The target is a large polyvalent protein associated domain-containing protein from Lachnospiraceae, and the sequence used here may be a single domain of it. The binding site lies mostly on beta strands, with a few loop residues alongside.

Target sequence: MITTEELKKVEGNYFEVLQTGAFAVTLRSKNTGHYWHLIEREYPTFRHFVIYHKHNDSDEYHTQGTACNLTEAVSGIKSHDEFQMNGRKKVWKGKGRI

The binder is an antibody Fv, made of the variable domains of a heavy chain (HC) and a light chain (LC).

Starting design: VH: EVQLVESGGGLVQPGGSLRLSCAASGFTIRFTIMHWVRQAPGKGLEWVGWISAFFGITDYADSVKGRFTISADTSKNTAYLQMNSLRAEDTAVYYCARQDSPKMYWGQGTLVTVSS VL: DIQMTQSPSSLSASVGDRVTITCRASQDIRMALAWYQQKPGKAPKLLIYSASYLESGVPSRFSGSGSGTDFTLTISSLQPEDFATYYCQQNLDNDLTFGQGTKVEIK

The predicted pose of the binder on its target:
């Protein structure tokens, strides 16, 4: 379950929080303008996030990766943004963890 | 009682279109993830796609992307699978399923036959 | 994509036998694995979720074990109603994938 305290750590100068639920959040990066949808999957012994990404509002989301917690997911998005802003020279190897 | 009832299956020619319905009762689909899963005759289970109605988000298997569209009408508590440009390999029983992390609950299925 | 490989593809067993079915994932899926039972003309029925957790109303003769890439479904004493096809399914992500199935038949 995504808590109010976790959401506060995401909010700020970097992300616009577009929509929230107990187990999902939609973010827009202020840096790239890209859209991110994070879905929490609960397991008895751990948390897991599935990360969806699209460039424009009219695009379809695609699976970008996974993360063990919300902080890791956010860090992965920021790293992806830096890669995009700095010229995108590295080859993606398909779906993976962020 | 939680129920999922698929309907709208039938015989259709290749290149044709068909819309399947998944009527839900005992829970509200607006706040769940709903999947479509299919099973060709004598074959295993294959994921087709999913919808999150509250967030307005869908995703699809590569085999159906661009041809199939998942939607929901939360006022009718019903999910839909619009299938276009149907091919013989789309012949299957189509199930809808409710994702209730980490569990899934299944409807009883509706048969789609794509044949000339 | 995460591939799920089940074995055996079929087996013959008698009432009272201990039956073991295995499932291997192509990458680490932690405990994000479910087991289903399917009878002809019926939808899959959930037996085990999160690798080892028994679904409500499922008999205690069913058990699941494993984590990471290797998983096992065990039926400790096979009953007449257990003759069916069994599927494993990963749900680490929303791009769900299923094993090929294991048909359990009467010997």
């Amino acid at each position: 379950m995504i808590t109010t305290e976790e959401l506060k750590k995401v909010e700020g100068n970097y992300f616009e929080v577009l929509q929230t639920g107990a187990f999902a959040v939609t973010l827009r990066s202020k840096n790239t303008g890209h859209y991110w949808h994070l879905i929490e999957r609960e397991y008895p012994t751990f948390r897991h996030f599935v990360i969806y990404h699209k460039h424009n509002d009219s695009d379809e989301y695609h699976t970008q990766g996974t993360a063990c917690n919300l902080t890791e997911a956010v860090s992965g998005i920021k790293s992806h943004d830096e890669f995009q802003m700095n010229g995108r020279k590295k080859v993606w190897k398909g779906k993976g963890r962020i | 009682e939680v129920q999922l009832v698929e309907s709208g299956g039938g015989l259709v020619q290749p290149g044709g279109s068909l819309r399947l319905s998944c009527a839900a009762s005992g829970f509200t689909i607006r706040f769940t993830i709903m999947h479509w899963v299919r099973q060709a005759p004598g074959k295993g289970l294959e994921w087709v796609g999913w919808i999150s109605a509250f967030f307005g988000i869908t995703d699809y298997a590569d085999s159906v992307k661009g041809r199939f569209t998942i939607s929901a009408d939360t006022s009718k508590n019903t999910a839909y699978l619009q299938m276009n440009s149907l091919r013989a390999e789309d012949t299957a029983v189509y199930y809808c399923a409710r994702q209730d992390s980490p569990k899934m609950y299944w409807g009883q299925g509706t048969l789609v036959t794509v044949s000339s | 994509d995460i591939q799920m490989t089940q074995s055996p593809s079929s087996l013959s067993a008698s009432v009272g036998d201990r039956v073991t079915i295995t499932c291997r994932a192509s990458q680490d899926i932690r405990m994000a694995l479910a087991w289903y039972q399917q009878k002809p003309g019926k939808a899959p029925k959930l037996l085990i979720y999160s690798a080892s957790y028994l679904e409500s109303g499922v008999p205690s003769r069913f058990s699941g074990s494993g984590s990471g890439t290797d998983f096992t479904l065990t039926i400790s004493s096979l009953q007449p109603e257990d003759f069916a096809t069994y599927y494993c399914q990963q749900n680490l992500d929303n791009d769900l994938t299923f094993g090929q199935g294991t048909k359990v038949e009467i010997k």

Binder residues are marked HC or LC and numbered sequentially along each chain, not by an antibody scheme. All structures and binding outcomes here come from computation, and none has been measured. Each round mutates the running best, initially the starting design, and is compared with it.

## Round 1: LC Asn94Asp

LC Asn94, in CDR-L3, hydrogen-bonds to target Arg41 and Tyr52. What does LC Asn94Asp do to binding?

Prediction: It weakens binding greatly, and the starting design stays. The variant cannot be placed reliably on the target. An acid near an arginine looks attractive, but the position may be too sheltered to repay the cost of stripping water from a charge.

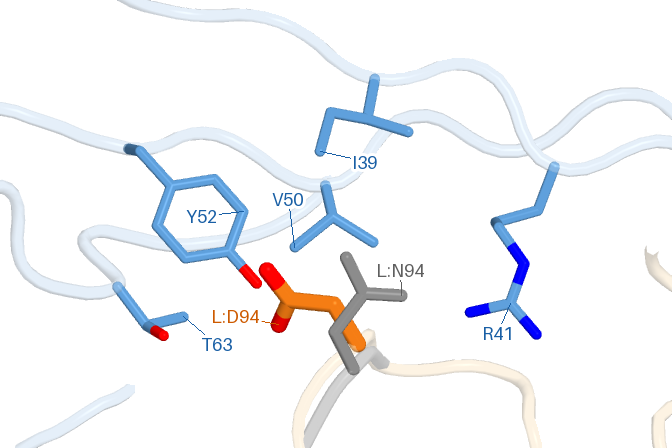
LC Asn94Asp is overlaid on the earlier pose, with the old side chain gray, the new one orange, and target Ile39, Arg41, Val50, Tyr52 and Thr63 blue. Only one of the repeated predictions is pictured each time, with dashes for its possible hydrogen bonds; the description keeps to bonds found in a majority of the models.

## Round 2: HC Phe54Gln + HC Phe55Leu

In CDR-H2, HC Phe54 rests against target Gln19 and hydrogen-bonds to it through the binder's backbone. HC Phe55 covers target Gln19, Thr20, Ala24 and His37. Does HC Phe54Gln + HC Phe55Leu push affinity up or down?

Prediction: Down, so the pair is dropped. The new contacts are uncertain. Removing both rings probably sacrifices broad contact with the strands, though neither mutation can be blamed alone.

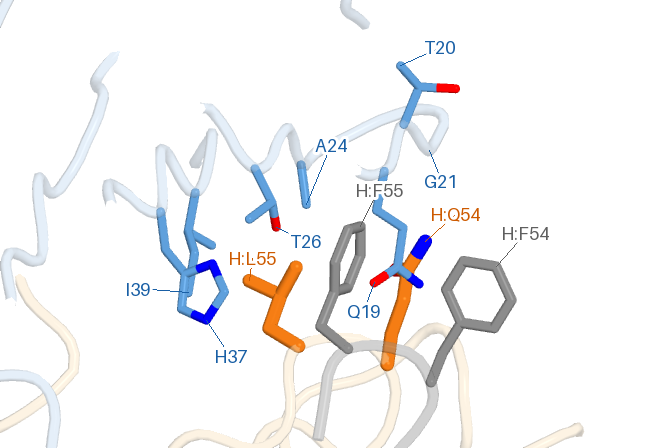
HC Phe54Gln + HC Phe55Leu is shown with target residues including Gln19, Thr20, Ala24 and His37.

## Round 3: HC Phe54Tyr

HC Phe54 touches target Gln19, but its ring has no group for conventional hydrogen bonding. What is your call on HC Phe54Tyr: keep, cut, or indifferent?

Prediction: Keep; modelled binding improves greatly, and this becomes the running best. HC Tyr54 retains the contacts with target Gln19 and adds a hydrogen bond to the backbone of target Thr20. The likely advantage is that the hydroxyl finds a main-chain partner while the ring goes on packing.

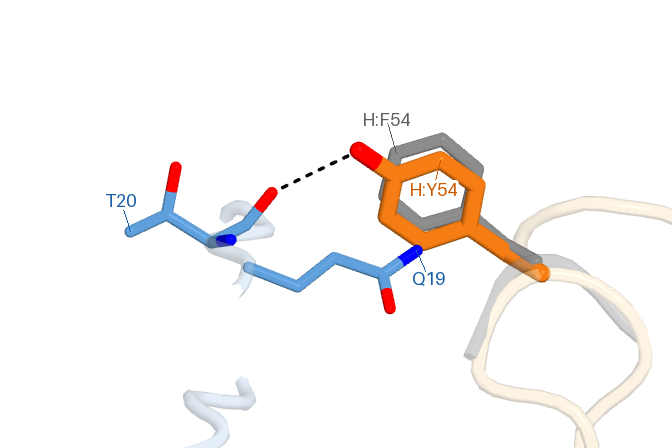
HC Phe54Tyr is shown beside target Gln19 and Thr20.

## Round 4: HC Ile57Asn + HC Pro102His

HC Ile57, in CDR-H2, lies against target His37 and Tyr61, while HC Pro102, in CDR-H3, meets target Tyr43. What does HC Ile57Asn + HC Pro102His do to binding?

Prediction: It weakens binding sharply, and the running best stands. No dependable bound structure emerges. Both mutations put polar groups where hydrocarbon met target rings, and losing proline may also loosen the loop, but their effects cannot be separated.

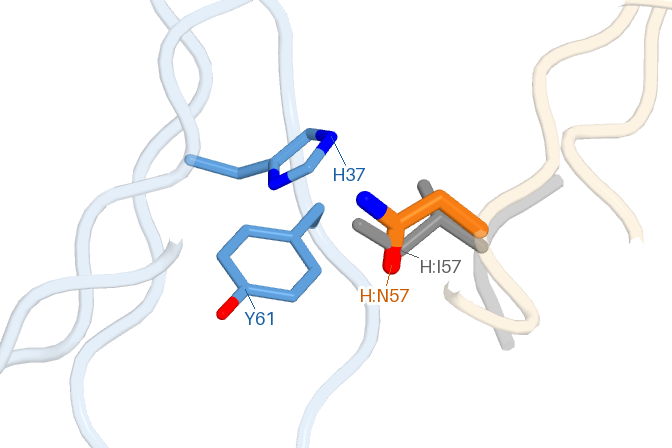
HC Ile57Asn is overlaid on the earlier pose near target His37 and Tyr61.

## Round 5: HC Ser101Phe

HC Ser101, in CDR-H3, hydrogen-bonds to the backbone of target Glu42. Would you expect HC Ser101Phe to move affinity up or down?

Prediction: Neither direction, it seems, so serine stays. The phenylalanine lies against target Arg41, Glu42 and Tyr43, and LC Met31 now reaches target Tyr43, Pro44 and Thr45. However, the serine's hydrogen bond disappears, HC Ile33 leaves target Ile39, and HC Pro102 leaves target Tyr43. The gains and losses appear to cancel.

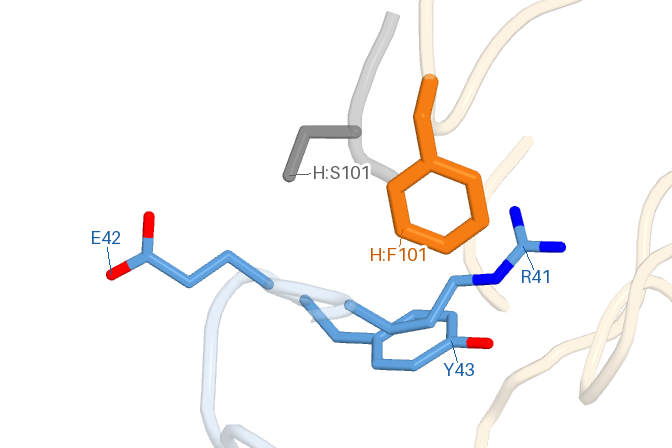
HC Ser101Phe is shown with target Arg41, Glu42 and Tyr43.

## Round 6: HC Ile57Lys

HC Ile57 presents a branched hydrocarbon to target His37 and Tyr61. Is HC Ile57Lys one to keep, cut, or treat with indifference?

Prediction: Cut; computed binding is much worse. The variant has no trustworthy pose to inspect. A long, charged side chain is probably a poor substitute for compact nonpolar contact with these rings, a reading that also fits the asparagine in round 4.

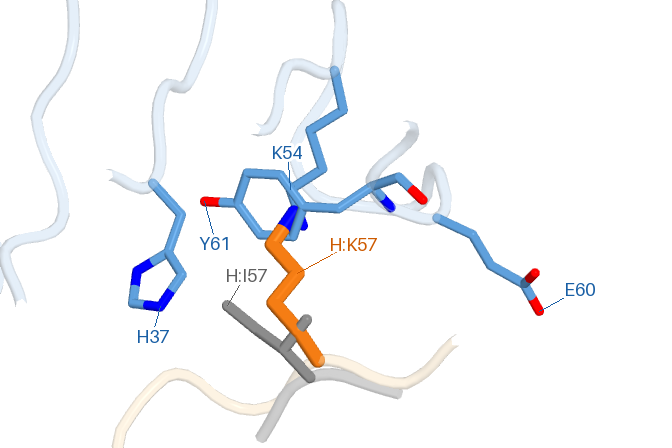
HC Ile57Lys is overlaid on the earlier pose near target His37, Lys54, Glu60 and Tyr61.

## Round 7: LC Tyr53Thr + LC Asn91Ile

LC Tyr53, in CDR-L2, sits against target Pro44. LC Asn91, in CDR-L3, hydrogen-bonds through its backbone to target Arg41 and Tyr43, and through its side chain to the latter. What does LC Tyr53Thr + LC Asn91Ile do to binding?

Prediction: It weakens binding severely, and neither mutation is kept. How the variant would sit is unclear. Threonine may cover the target proline poorly, or branched isoleucine may disturb the backbone bonds of CDR-L3, or both.

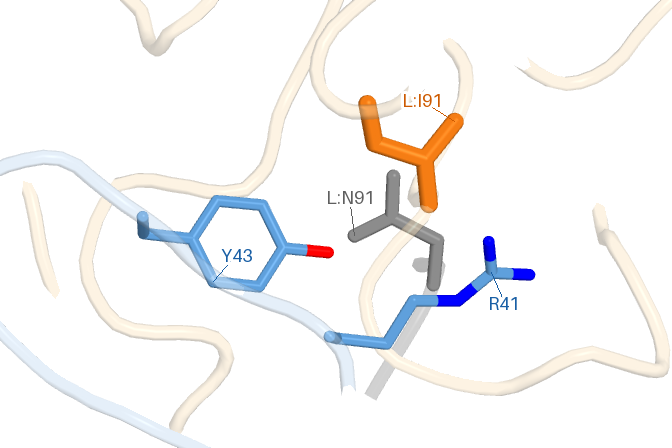
LC Asn91Ile is shown beside target Arg41 and Tyr43.

## Round 8: LC Asn94Leu

In the running best, LC Asn94 hydrogen-bonds to target Arg41. In your view, does LC Asn94Leu push affinity up or down?

Prediction: Up, and the mutation joins HC Phe54Tyr in the running best. Leucine gives up the hydrogen bond and nestles against target Ile39 and Arg41. Nearby, LC Leu92 gains contact with target Tyr43 but loses its backbone bond to target His48. Taken with round 1, this suggests a spot that rewards nonpolar packing, to which even an arginine's carbon stem can contribute.

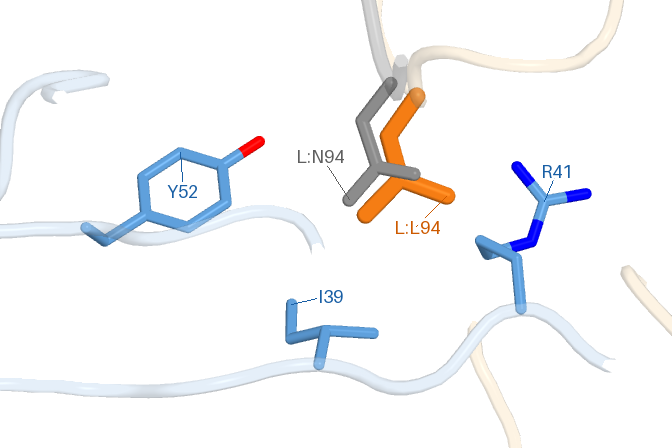
LC Asn94Leu is shown with target Ile39, Arg41 and Tyr52.

## Round 9: LC Asn91Tyr + LC Leu92Thr

The backbone of LC Asn91 hydrogen-bonds to target Arg41 and Tyr43. LC Leu92 bonds through its backbone to target Arg41 and touches target Tyr43 and His48. What is your call on LC Asn91Tyr + LC Leu92Thr: keep, cut, or indifferent?

Prediction: Cut; expected binding falls steeply. No reliable pose shows why. Extra bulk at one position and a shorter side chain at the next may shift a stretch of backbone that needs to lie close to the target.

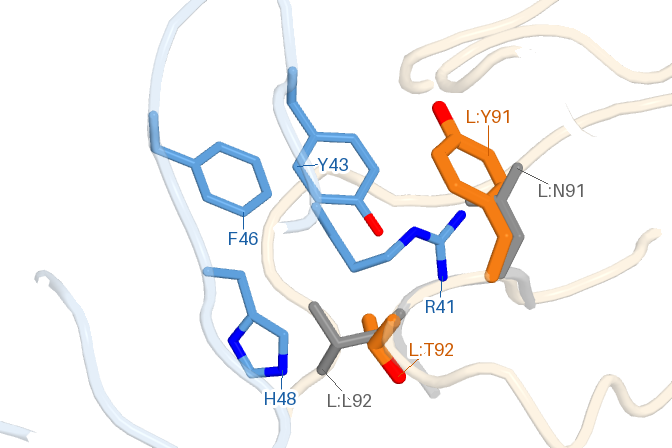
LC Asn91Tyr + LC Leu92Thr is overlaid on the earlier pose near target Arg41, Tyr43, Phe46 and His48.

## Round 10: HC Phe55Asp + HC Ile57Leu

HC Phe55 now spans target Gln19, Thr20, Gly21, Ala24, Val25 and His37, and HC Ile57 still meets target His37 and Tyr61. What does HC Phe55Asp + HC Ile57Leu do to binding?

Prediction: It weakens binding greatly, so the pair is discarded. The new contacts cannot be assigned. Trading a broad ring for a small acid is the harsher change chemically, but the leucine's different shape could also contribute.

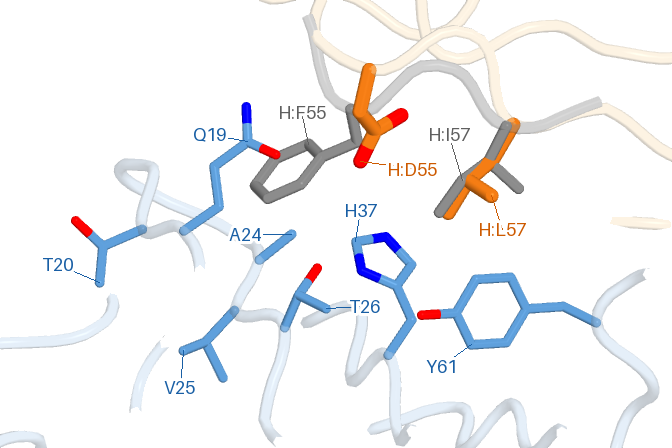
HC Phe55Asp + HC Ile57Leu is overlaid on the earlier pose near target residues including Gln19, Ala24, His37 and Tyr61.

## Round 11: HC Tyr54His + HC Ser101His

HC Tyr54 engages target Gln19 and the backbone of target Thr20, while HC Ser101 bonds to the backbone of target Glu42. Does HC Tyr54His + HC Ser101His send affinity up or down?

Prediction: Down, and the running best is unchanged. HC His54 preserves the tyrosine's contacts and adds a hydrogen bond to target Gln19. HC His101 touches target Phe23 and bonds through its backbone to target Arg41, but the link to target Glu42 is gone. That loss or the smaller ring at HC position 54 may matter, though the contacts alone do not explain the decline.

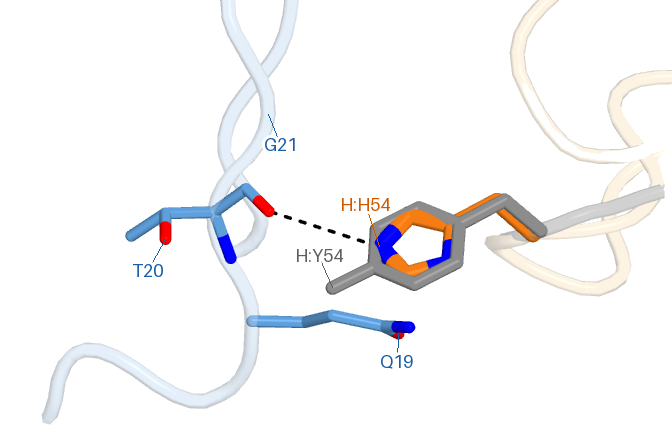
HC Tyr54His is shown with target Gln19, Thr20 and Gly21.

## Round 12: HC Tyr54Leu

HC Tyr54 uses its ring and backbone on target Gln19, and its hydroxyl on the backbone of target Thr20. How would you judge HC Tyr54Leu: keep, cut, or indifferent?

Prediction: Cut; modelled binding worsens. Leucine keeps only the backbone bond to target Gln19. Hydrophobicity alone seems insufficient here, consistent with the ring and hydroxyl working together in round 3.

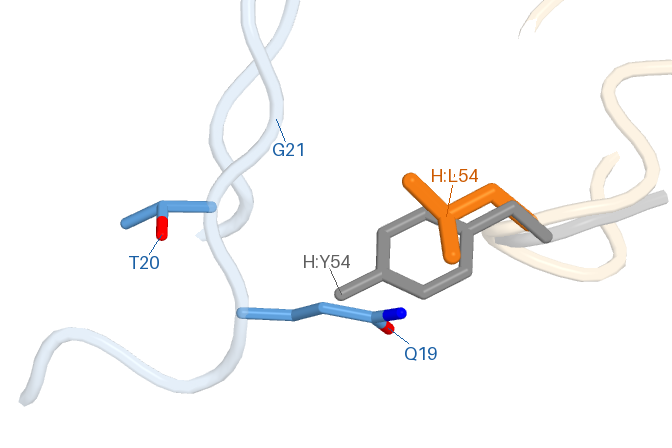
HC Tyr54Leu is shown beside target Gln19, Thr20 and Gly21.

## Round 13: HC Ser101Phe

HC Ser101 still bonds to the backbone of target Glu42, but unlike in round 5, the running best carries LC Leu94. What does HC Ser101Phe do to binding now?

Prediction: It weakens binding, so serine stays. The ring again meets target Arg41, Glu42 and Tyr43. LC Met31 gains contact with target Tyr43 and Pro44, and LC Asn91 gains a hydrogen bond to target Tyr43. Besides the serine's bond, the design loses the contacts of HC Phe55 with target Val25, HC Pro102 with target Tyr43, and LC Ser50 with target Pro44. The bulky ring may shift the wider interface, at a cost that depends on the surrounding sequence.

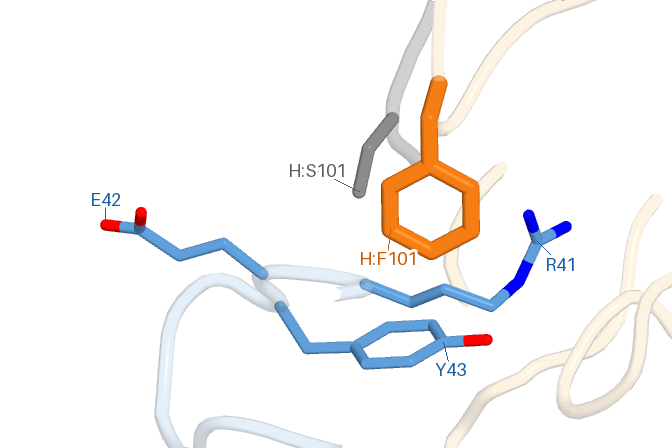
HC Ser101Phe is shown near target Arg41, Glu42 and Tyr43.

## Round 14: HC Gln99Glu + LC Arg30Ile

HC Gln99, in CDR-H3, rests against target Arg41, and LC Arg30, in CDR-L1, against target Phe46. Would HC Gln99Glu + LC Arg30Ile push affinity up or down?

Prediction: Up, and both mutations enter the running best. HC Glu99 forms a salt bridge with target Arg41, while LC Ile30 maintains contact with target Phe46. LC Leu94 also reaches target Tyr52, and LC Leu92 leaves target Tyr43. Charge pairing and a more hydrophobic partner for the phenylalanine are both plausible reasons, but neither is tested alone.

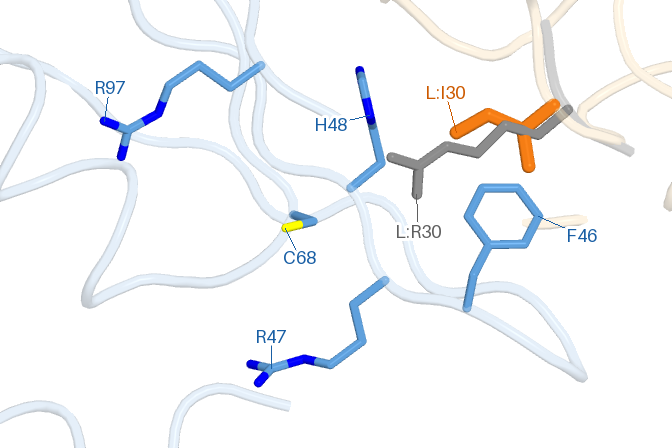
LC Arg30Ile is shown with target residues including Phe46, Arg47 and His48.

## Round 15: LC Asn91Asp

LC Asn91 holds target Arg41 and Tyr43 through its backbone hydrogen bonds. What is your call on LC Asn91Asp: keep, cut, or indifferent?

Prediction: Indifferent; computed binding is about level, and asparagine stays. Aspartate retains the backbone bonds and adds a side-chain hydrogen bond to target Tyr43, with no evident benefit. Its similar shape probably preserves the loop, which the isoleucine and tyrosine of rounds 7 and 9 may not.

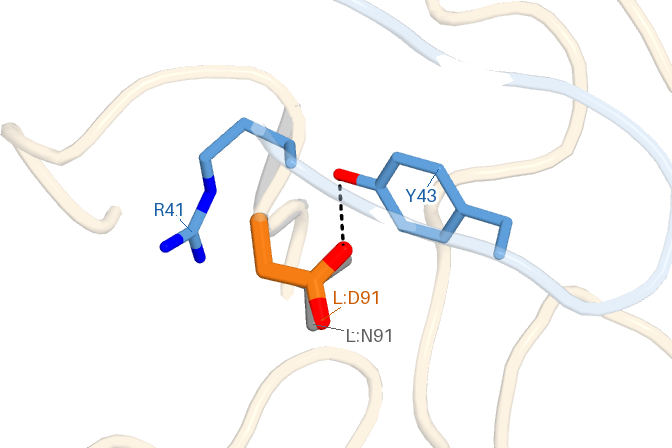
LC Asn91Asp is shown beside target Arg41 and Tyr43.

## The overall best

The best design comes from round 14 and carries HC Phe54Tyr + HC Gln99Glu + LC Arg30Ile + LC Asn94Leu. It is predicted to bind far better than the starting design.

Final design: VH: EVQLVESGGGLVQPGGSLRLSCAASGFTIRFTIMHWVRQAPGKGLEWVGWISAYFGITDYADSVKGRFTISADTSKNTAYLQMNSLRAEDTAVYYCAREDSPKMYWGQGTLVTVSS VL: DIQMTQSPSSLSASVGDRVTITCRASQDIIMALAWYQQKPGKAPKLLIYSASYLESGVPSRFSGSGSGTDFTLTISSLQPEDFATYYCQQNLDLDLTFGQGTKVEIK

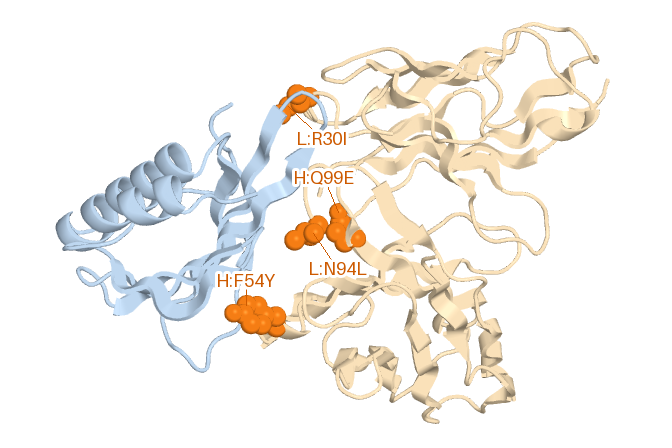
The whole final complex is shown with the target pale blue, the binder pale orange, and the side chains that differ from the start as orange spheres.

## What this target wants

In CDR-H2, the predictions favor aromatic and nonpolar side chains. Tyrosine at HC position 54 gives the largest modelled gain, with its ring on target Gln19 and its hydroxyl at the backbone of target Thr20. HC Phe55 covers the neighboring strands, although it is only ever replaced in pairs, and HC Ile57 suits target His37 and Tyr61.

Around target Arg41, the favored chemistry depends on position. LC position 94 does best with leucine, whereas HC position 99 accommodates a salt-bridging glutamate, favored together with LC Ile30 against target Phe46. The predictions also support a small hydrogen-bonding serine at HC position 101, and asparagine or aspartate at LC position 91, whose backbone grips target Arg41 and Tyr43.

The clearest predicted liabilities are aspartate at LC position 94 and lysine at HC position 57, followed by leucine at HC position 54. Phenylalanine at HC position 101 is neutral at best. Paired mutations also suggest caution in replacing HC Pro102, LC Tyr53 or LC Leu92, which cover target Tyr43, Pro44 and His48, respectively.